Designing a minibinder against the GMP synthase ATP-PPase domain

A tryptophan, with its broad indole ring, is the landmark of this site on the ATP-PPase domain of GMP synthase [glutamine-hydrolyzing] subunit B from Saccharolobus islandicus. The site also offers aliphatic side chains and several acidic groups.

The target sequence is: FDPASFVKEIGPQLKQKVGNERVLAAVSGGVDSTTAAVLAYNLLGNKVIPVLIDTGFLRKNEAEKIKAYLSNVLPNLIVVDERETFTSEIEGMEEAEAKRKKFRELFYSSISSLMRKFNAKYLMQGTIAADWVETQGGIKTQHNVLVQIGIDTEKEWGFTLIEPLADLYKNEVRELARYLKLPKEISER

The starting binder, a helical protein of 94 residues, is: MLSFEEFLEEKLVRKLRVPDEIKDFILRAYRSGVGFERRVQELRAELVREHEELEARGEGSGRERRERRRRLVNILKVLSGAVAYEEYLRRLRQ

Predicted starting complex, target first:
Amino acid sequence: FDPASFVKEIGPQLKQKVGNERVLAAVSGGVDSTTAAVLAYNLLGNKVIPVLIDTGFLRKNEAEKIKAYLSNVLPNLIVVDERETFTSEIEGMEEAEAKRKKFRELFYSSISSLMRKFNAKYLMQGTIAADWVETQGGIKTQHNVLVQIGIDTEKEWGFTLIEPLADLYKNEVRELARYLKLPKEISER
Amino acid sequence: MLSFEEFLEEKLVRKLRVPDEIKDFILRAYRSGVGFERRVQELRAELVREHEELEARGEGSGRERRERRRRLVNILKVLSGAVAYEEYLRRLRQ
């Protein structure tokens, strides 16, 4: 895998797709989402609005620590405080699958609100090939698959998914992260 | 509201540009009326197994392997979308 060749290949495609529109990039502090956001920022500049949604399930001050880590590669990263929303909706729940489903619903609700706030047409996610190819759980565990393939978002909310890492496996994403100079705390996650 | 066949063709197969063999399999499974999700899951497992065998042989350039991987991922998206929409239509009939 050659990161430089990958960037040269995907750069024109991403620029052409986005044009003059804005892109919301969801950053979770993991290597996949962060690599996607940094790649996009390097190619598109301030058209990319990277957001870290603080759900209240991070370690104390971890959102601000992640923002500090990323200050050199993602200087426009915005921390969005949703701690009360997530904790108030989830703390009363007992069943693990119900909690995961609720978490995803709240997360996409927050994303939708931010997309409107920033007038963003595109949502960028750090989806990789392994996310689809993994056989554990099969098709039954993809609770929001229509959203993940972008069908509901284009018709109902007027925004389109972009998944620039969709062809990559985890090791390739880590190589790309190192090439893009992500801090080791992120690239080795 | 789109029928299952219209949704499959317009929103999945054409959009993601997957082979007609995949569409034909899904339609046959849907029209049989029994075990739709199970039959689609079986196809998924077979495709992933075949892909893993091909990847283990290491054939093709890095770009060719990524393109092959993209084709598989698009098929898996169609399979997942078809199952999700069939479930949606079933719930509307209840």
């Amino acid at each position: 895998f050659d990161p430089a060749s990958f960037v040269k290949e995907i750069g024109p495609q991403l620029k052409q797709k986005v044009g003059n529109e804005r892109v919301l990039a969801a950053v979770s502090g993991g290597v996949d989402s962060t690599t996607a956001a940094v790649l996009a920022y390097n190619l598109l500049g301030n058209k990319v609005i990277p957001v870290l949604i603080d759900t209240g399930f991070l370690r104390k001050n971890e959102a601000e620590k992640i923002k500090a880590y990323l200050s050199n590669v993602l200087p426009n990263l915005i921390v969005v405080d949703e701690r009360e929303t997530f904790t108030s909706e989830i703390e009363g729940m007992e069943e693990a699958e119900a909690k995961r489903k609720k978490f995803r619903e709240l997360f996409y609700s927050s994303i939708s609100s931010l997309m409107r706030k920033f007038n963003a047409k595109y949502l960028m996610q750090g989806t990789i090939a392994a996310d689809w190819v993994e056989t554990q759980g099969g098709i039954k565990t993809q609770h929001n698959v229509l959203v993940q393939i972008g069908i509901d978002t284009e018709k109902e909310w007027g925004f389109t998914l972009i998944e620039p890492l969709a062809d990559l496996y985890k090791n390739e994403v880590r190589e790309l992260a190192r090439y893009l100079k992500l801090p080791k705390e992120i690239s080795e996650r | 509201m789109l029928s299952f066949e219209e949704f499959l063709e317009e929103k999945l197969v054409r959009k993601l540009r997957v082979p007609d063999e995949i569409k034909d399999f899904i339609l046959r499974a849907y029209r049989s009326g029994v075990g739709f999700e199970r039959r689609v899951q079986e196809l998924r497992a077979e495709l992933v197994r075949e892909h893993e065998e091909l990847e283990a042989r290491g054939e093709g350039s890095g770009r060719e392997r990524r393109e092959r991987r993209r084709r598989l991922v698009n098929i898996l998206k169609v399979l997942s979308g078809a199952v999700a929409y069939e479930e949606y239509l079933r719930r509307l009939r209840q």

Nothing here has been tested at the bench; all structures and effects on binding are computed. At the start, binder helix 4 lies across target Trp132 and Val133, helix 3 runs past target Ile139, and helix 1 reaches target Ile151. Each variant is made from the best design so far, called the working design.

With L43F+E52R+S61T+E67R, the complex is predicted to form more readily. Of the new side chains, only Arg52 on helix 3 approaches the target, brushing its Val133 and Glu134. Elsewhere, binder Lys11 gains a salt bridge to target Asp152. Trading glutamates for arginines may suit this acidic site, although no single substitution can be credited. All four enter the working design.

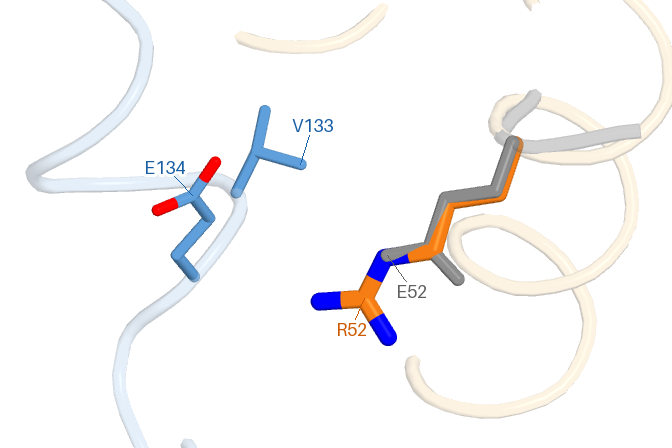
E52R beside target Val133 and Glu134, with the old side chain gray, the new one orange and target residues blue. The close-ups each come from a single predicted structure, whose polar contacts are dashed; a bond that most other predictions lack is treated as absent in the text.

F7V+K15R probably makes the binder less sticky in the model, and is set aside. On helix 1, Phe7 rests against target Ile151, which the shorter valine hardly reaches. Arginine at 15 moves a backbone hydrogen bond from target Gly150 to Ile149. Reduced hydrophobic cover at position 7 is a plausible cost.

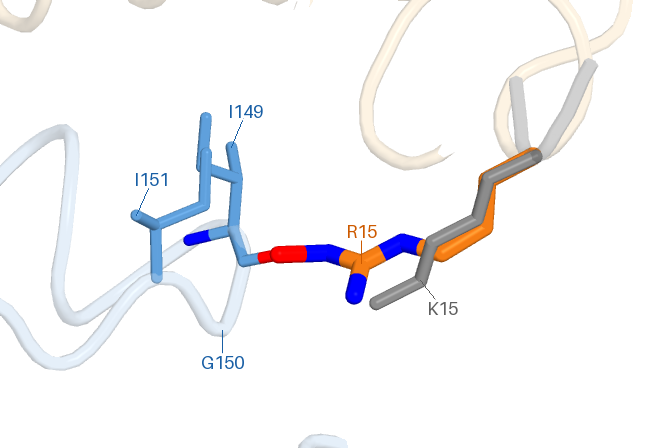
K15R with target Ile149, Gly150 and Ile151.

In the R66F+R69V variant, predicted binding is weaker than in the working design. On helix 4, Arg66 pairs with target Glu9, while Arg69 pairs with target Glu172 and hydrogen-bonds to the backbone of target Asp167. Phenylalanine instead meets target Phe1 and Leu168, and valine leans on target Asp167. Nonpolar contact seems a poor substitute for charge pairing here, and both arginines stay.

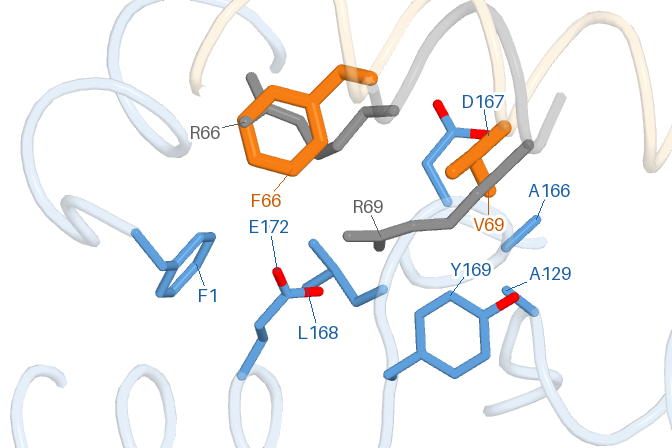
R66F+R69V among target Phe1, Asp167, Leu168, Tyr169 and Glu172.

The computed affinity of V73I+A84L is about unchanged, so the pair is not adopted. Both positions lie on helix 4. Isoleucine covers target Ala129 and Trp132 as valine does, and leucine extends alanine's contact with target Val145 to Leu146. There appears to be room for extra carbon, without a net reward.

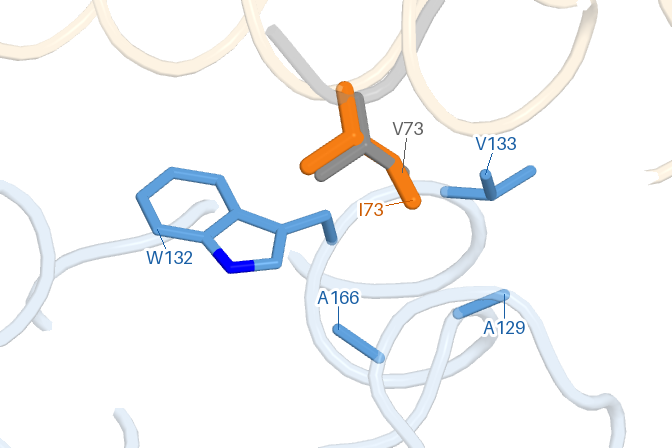
V73I with target Ala129, Trp132, Val133 and Ala166.

Q41E+R44I+L72P seems to hurt predicted binding badly and is discarded. In the working design, Arg44 on helix 3 hydrogen-bonds to the backbone of target Trp132, while binder Gln41 and Leu72 only graze the surface. The variant cannot be placed reliably, so its contacts are unknown. Isoleucine's side chain cannot donate that bond, and proline may disrupt helix 4.

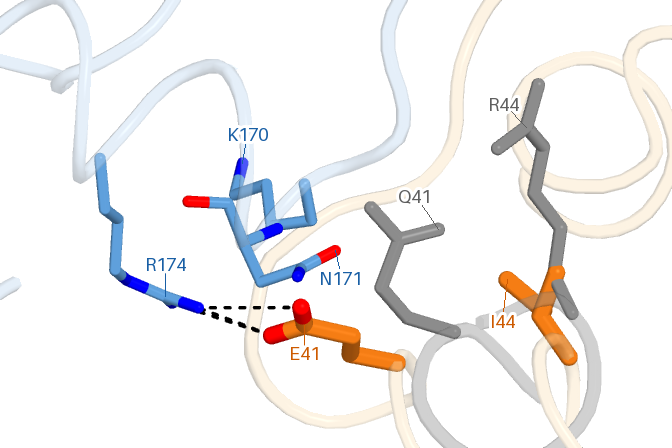
Q41E+R44I, with the old binder overlaid on the new pose near target Lys170, Asn171 and Arg174.

If the binder takes K15R+F43L+E46R+R52Y, the complex is expected to form about as readily as before. Arginine at 15 keeps the hydrogen bond to target Gly150 and adds a salt bridge to target Glu154, and tyrosine settles onto target Val133. Binder positions 43 and 46 remain off the interface. Binder Lys11 loses its salt bridge, perhaps offsetting the gains, and nothing is carried forward.

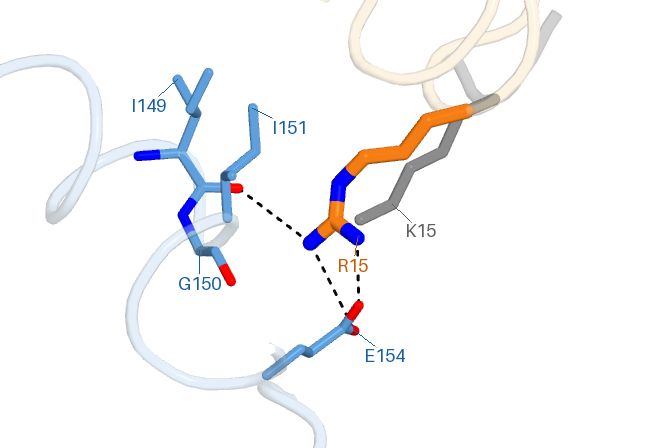
K15R near target Ile149, Gly150, Ile151 and Glu154.

K15R+R44Y+R63A+S80T leaves the modelled binder about as sticky, and the working design stands. Tyrosine at 44 preserves the hydrogen bond to target Trp132, suggesting that another donor can serve there. Threonine at 80 extends serine's contact with target Ile139 to Trp132 and Val145. Binder Arg15 again pairs with target Glu154, while alanine at 63 gives up a salt bridge to target Glu9.

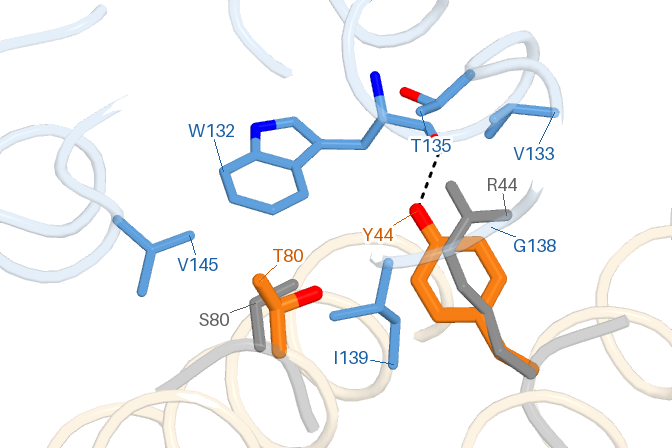
R44Y+S80T with target Trp132, Gly138, Ile139 and Val145.

In F7Y+L12Y+L76I, the predicted hold on the target is weaker, and the variant is dropped. Tyrosine at 7 still meets target Ile151, and isoleucine at 76 still covers target Trp132 and Val133. Position 12, however, leaves target Ile151 and only skims Val147, and binder Lys15 loses its backbone hydrogen bond. Helix 1 may sit less well with these larger side chains.

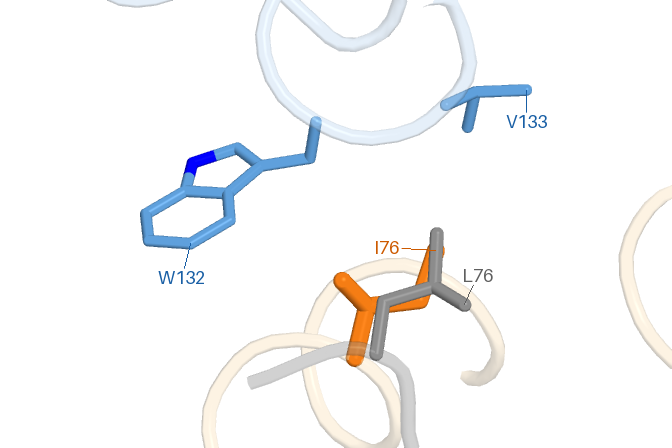
L76I against target Trp132 and Val133.

Predicted affinity falls with K11H+L12Y+Q41L+H51Y, which is not kept. Histidine at 11 loses the salt bridge to target Asp152, and tyrosine at 51 trades a hydrogen bond to target Tyr169 for contact with Val133. Binder Tyr12 lies against target Ile149 and Ile151, while position 41 stays marginal. The lost polar interactions may outweigh the added packing.

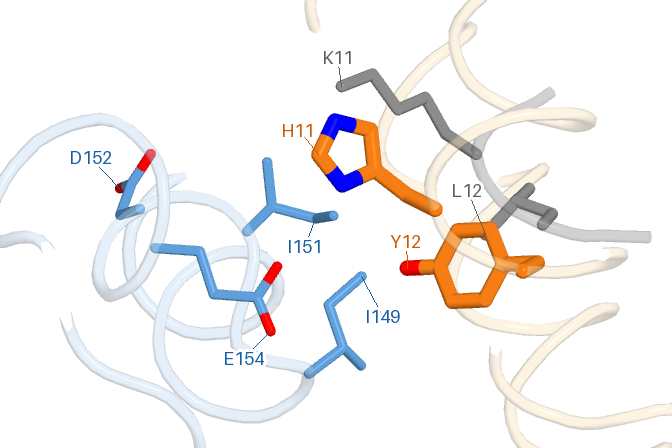
K11H+L12Y beside target Ile149, Ile151, Asp152 and Glu154.

Q41T+R44F+K77V appears to hurt computed binding and is left behind. Valine at 77 keeps lysine's contacts with target Trp132 and Ile149 but cannot pair with target Glu163. Binder Thr41 and Phe44 both meet target Ile139, but the hydrogen bond from position 44 is gone. The whole binder also shifts, making the cost hard to assign.

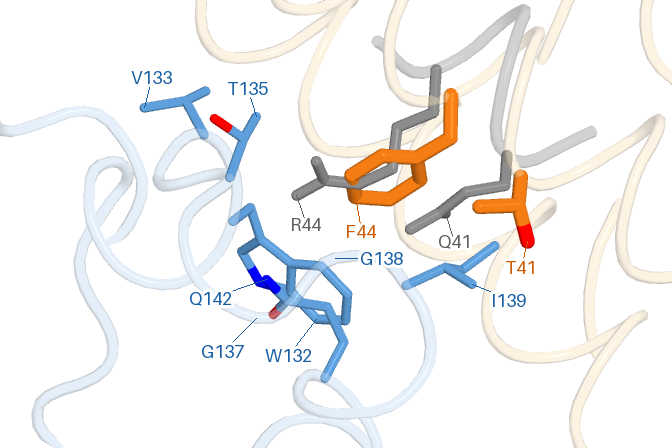
Q41T+R44F with target Trp132, Ile139 and Gln142.

With L27I+Y88E, the complex is predicted to form more readily. Neither position 27 on helix 2 nor position 88 on helix 4 has a lasting contact with the target, before or after, so the contacts do not explain the gain. Both substitutions join the working design.

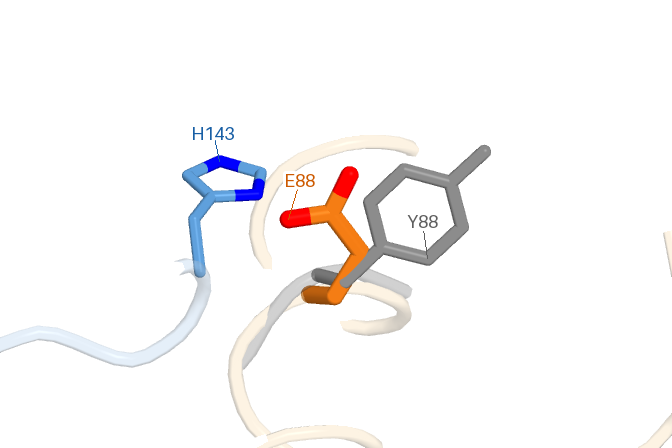
Y88E with target His143.

K15R+A84V+R91E+L92A makes the binder no more or less sticky in the prediction, and is not adopted. Valine at 84 spans target Val145 and Leu146, where alanine now meets only the latter, and arginine at 15 pairs with target Glu154. Against that, position 91 loses a hydrogen bond to target His143 and binder Lys11 loses its salt bridge. Position 92 stays out of contact. The gains and losses may cancel.

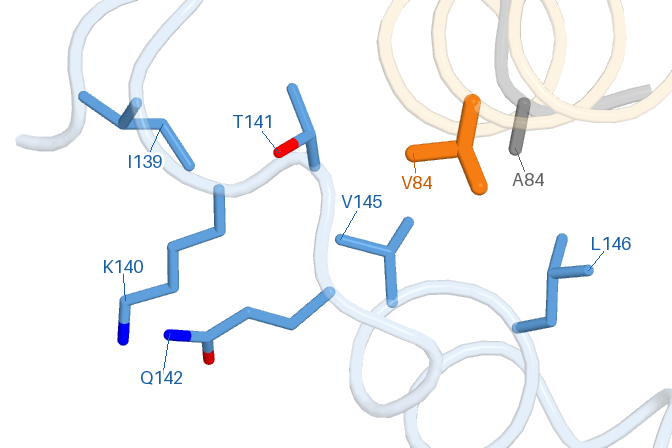
A84V near target Gln142, Val145 and Leu146.

In the R17N+A45R+A84V variant, modelled binding is stronger than in the working design. Valine again adds target Val145 to alanine's contact with Leu146, a sensible match of aliphatic surfaces. Binder Asn17, in a loop, and Arg45, on helix 3, make no persistent target contact, but could act through charge or conformation. Valine cannot take sole credit, and all three are carried forward.

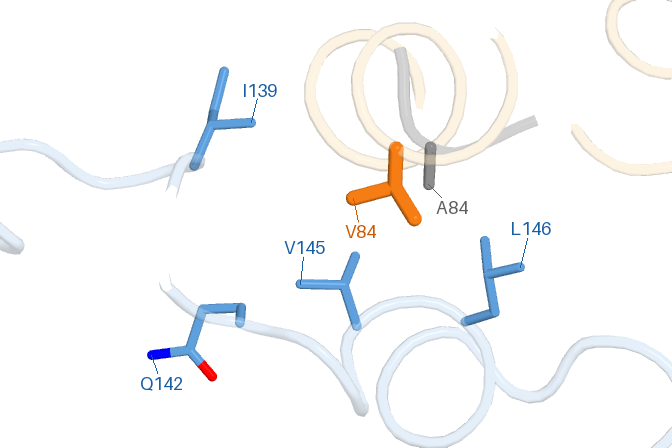
A84V with target Ile139, Gln142, Val145 and Leu146.

Computed affinity drops sharply for Q41T+R69H+G81R, which is discarded. No dependable arrangement of the complex emerges, so we can reason only from the old contacts. Binder Gln41 rests on target Ile139, and binder Gly81 lies close to target Val145, Leu146 and Ile149, where a long charged side chain may not fit. Histidine at 69, shorter and mostly neutral, is unlikely to preserve the salt bridge to target Glu172.

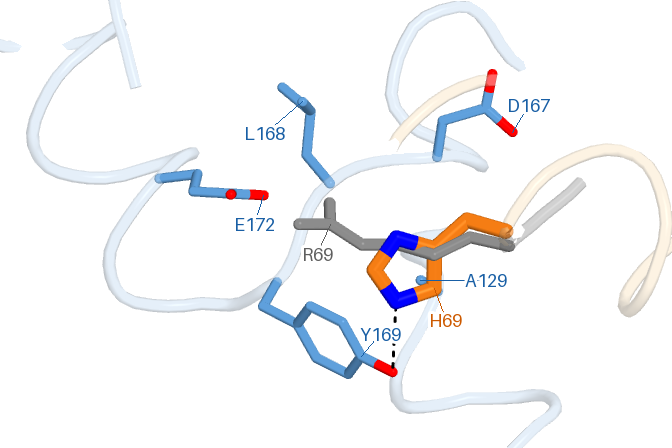
R69H among target Ala129, Asp167, Tyr169 and Glu172.

K15I+V48F+L72F+L76M seems to do little to predicted binding, and the working design stays. Both phenylalanines lie against target Val133, while methionine at 76 lets go of it and keeps target Trp132. Isoleucine at 15 loses the hydrogen bond to target Gly150. Notice that binder Arg44 switches its backbone bond from target Trp132 to Thr135, so that particular partner appears dispensable.

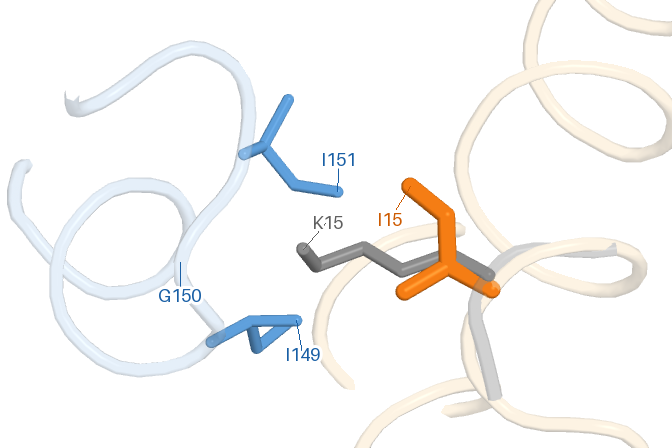
K15I beside target Ile149, Gly150 and Ile151.

If the binder takes R44V+S80M, the complex is expected to form less readily. Valine meets target Gln136 and Gly137 but offers no replacement for arginine's hydrogen bond. Methionine reaches target Gly137 and Ile139, whereas serine sits lightly by target Trp132, Ile139 and Val145. The missing donor, the added bulk or both may be responsible, and neither substitution is kept.

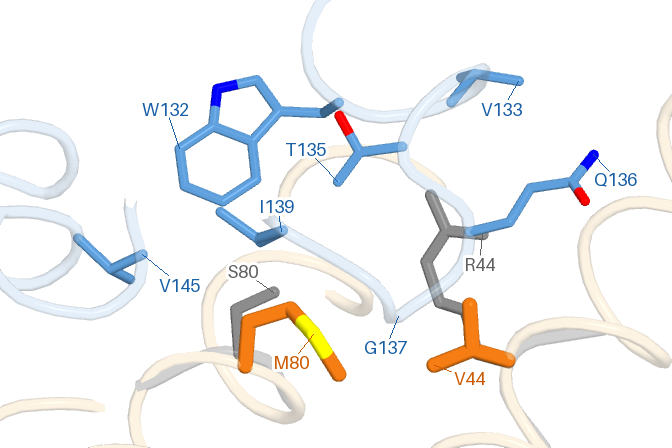
R44V+S80M with target Trp132, Gln136, Gly137 and Ile139.

K15V+R69Y+R70G renders the modelled binder far less sticky and is rejected. It removes the side chains that hydrogen-bond to target Gly150 and pair with target Glu172 and Asp167, and the resulting placement is too uncertain to read. Since an earlier variant tolerates isoleucine at 15, suspicion falls mainly on the loss of the arginines. Glycine may also loosen helix 4.

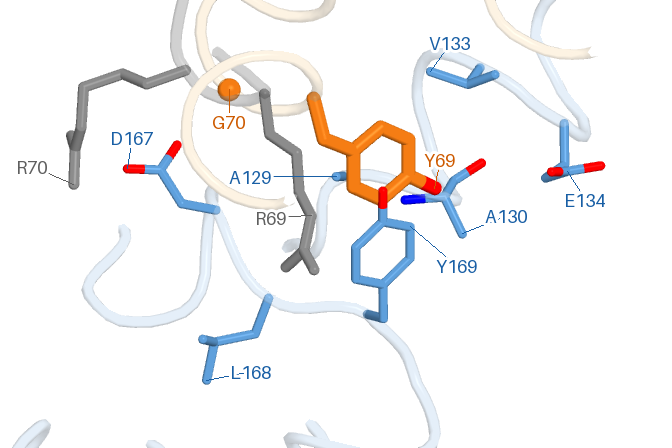
R69Y+R70G near target Ala129, Val133, Asp167 and Tyr169.

In L72I+S80V, the predicted association is weaker, so the working design is unchanged. Isoleucine at 72 retains little of leucine's contact with target Val133. Valine at 80 presses more closely than serine on target Trp132, Ile139 and Val145, yet helix 1 loses contacts with target Leu146 and Ile149. Closer packing in one place may unsettle another.

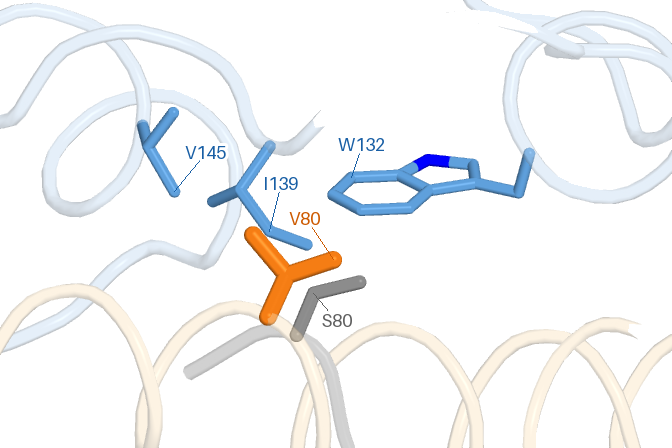
S80V against target Trp132, Ile139 and Val145.

Predicted affinity falls steeply with F7V+S80T+G81I+V84A, which is not kept. Isoleucine at 81 lodges against target Val145 and Ile149, which glycine only borders. Meanwhile, valine at 7 loses target Leu146, alanine at 84 loses target Val145, and threonine at 80 rests on target Trp132 and Ile139. Bulk at 81 may hold the surfaces apart, although the trimmed side chains could share the blame.

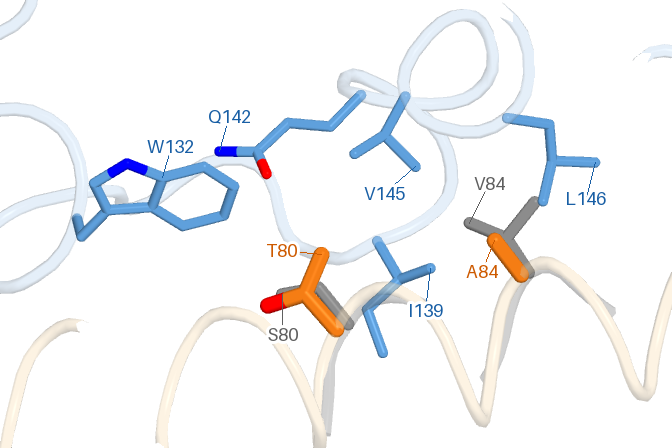
S80T+V84A with target Trp132, Ile139, Val145 and Leu146.

The best design overall combines L43F+E52R+S61T+E67R, L27I+Y88E and R17N+A45R+A84V. It is predicted to bind far better than the starting binder, with moderate confidence in the modelled interface.

Its sequence is: MLSFEEFLEEKLVRKLNVPDEIKDFIIRAYRSGVGFERRVQEFRRELVREHRELEARGEGTGRERRRRRRRLVNILKVLSGAVVYEEELRRLRQ

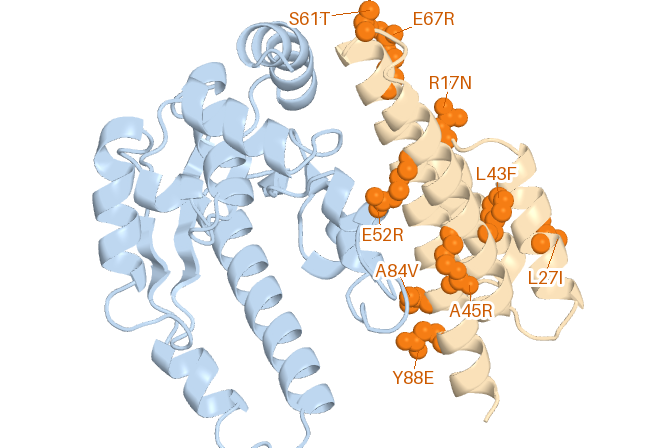
The final complex, with the target pale blue, the binder pale orange and side chains that differ from the start as orange spheres.

The predictions favor a binder whose helix 4 matches first the target's charges and then its hydrophobic surface. Arginines at 63, 66, 69 and 70 face target Glu9, Asp167 and Glu172, and every variant replacing Arg69 fares worse, though always alongside other substitutions. Binder Leu72, Val73 and Leu76 cover target Trp132 and Val133. Binder Lys77 lays its chain on that tryptophan while pairing with target Glu163, and binder Val83 and Val84 meet target Ile139, Val145 and Leu146.

On the flanks, the predictions favor a long hydrogen-bond donor at 44, histidine at 51 toward target Tyr169, and phenylalanine at 7 and leucine at 12 around target Ile149 and Ile151. Position 15 is more forgiving. They argue against neutralizing the arginines at 66, 69 and 70, proline in helix 4, tyrosine at 12, hydrophobic bulk at 80 and large side chains in place of Gly81, each an inference from combined substitutions. Most retained substitutions lie outside direct contact, so the favored approach is to preserve this core and vary the residues around it.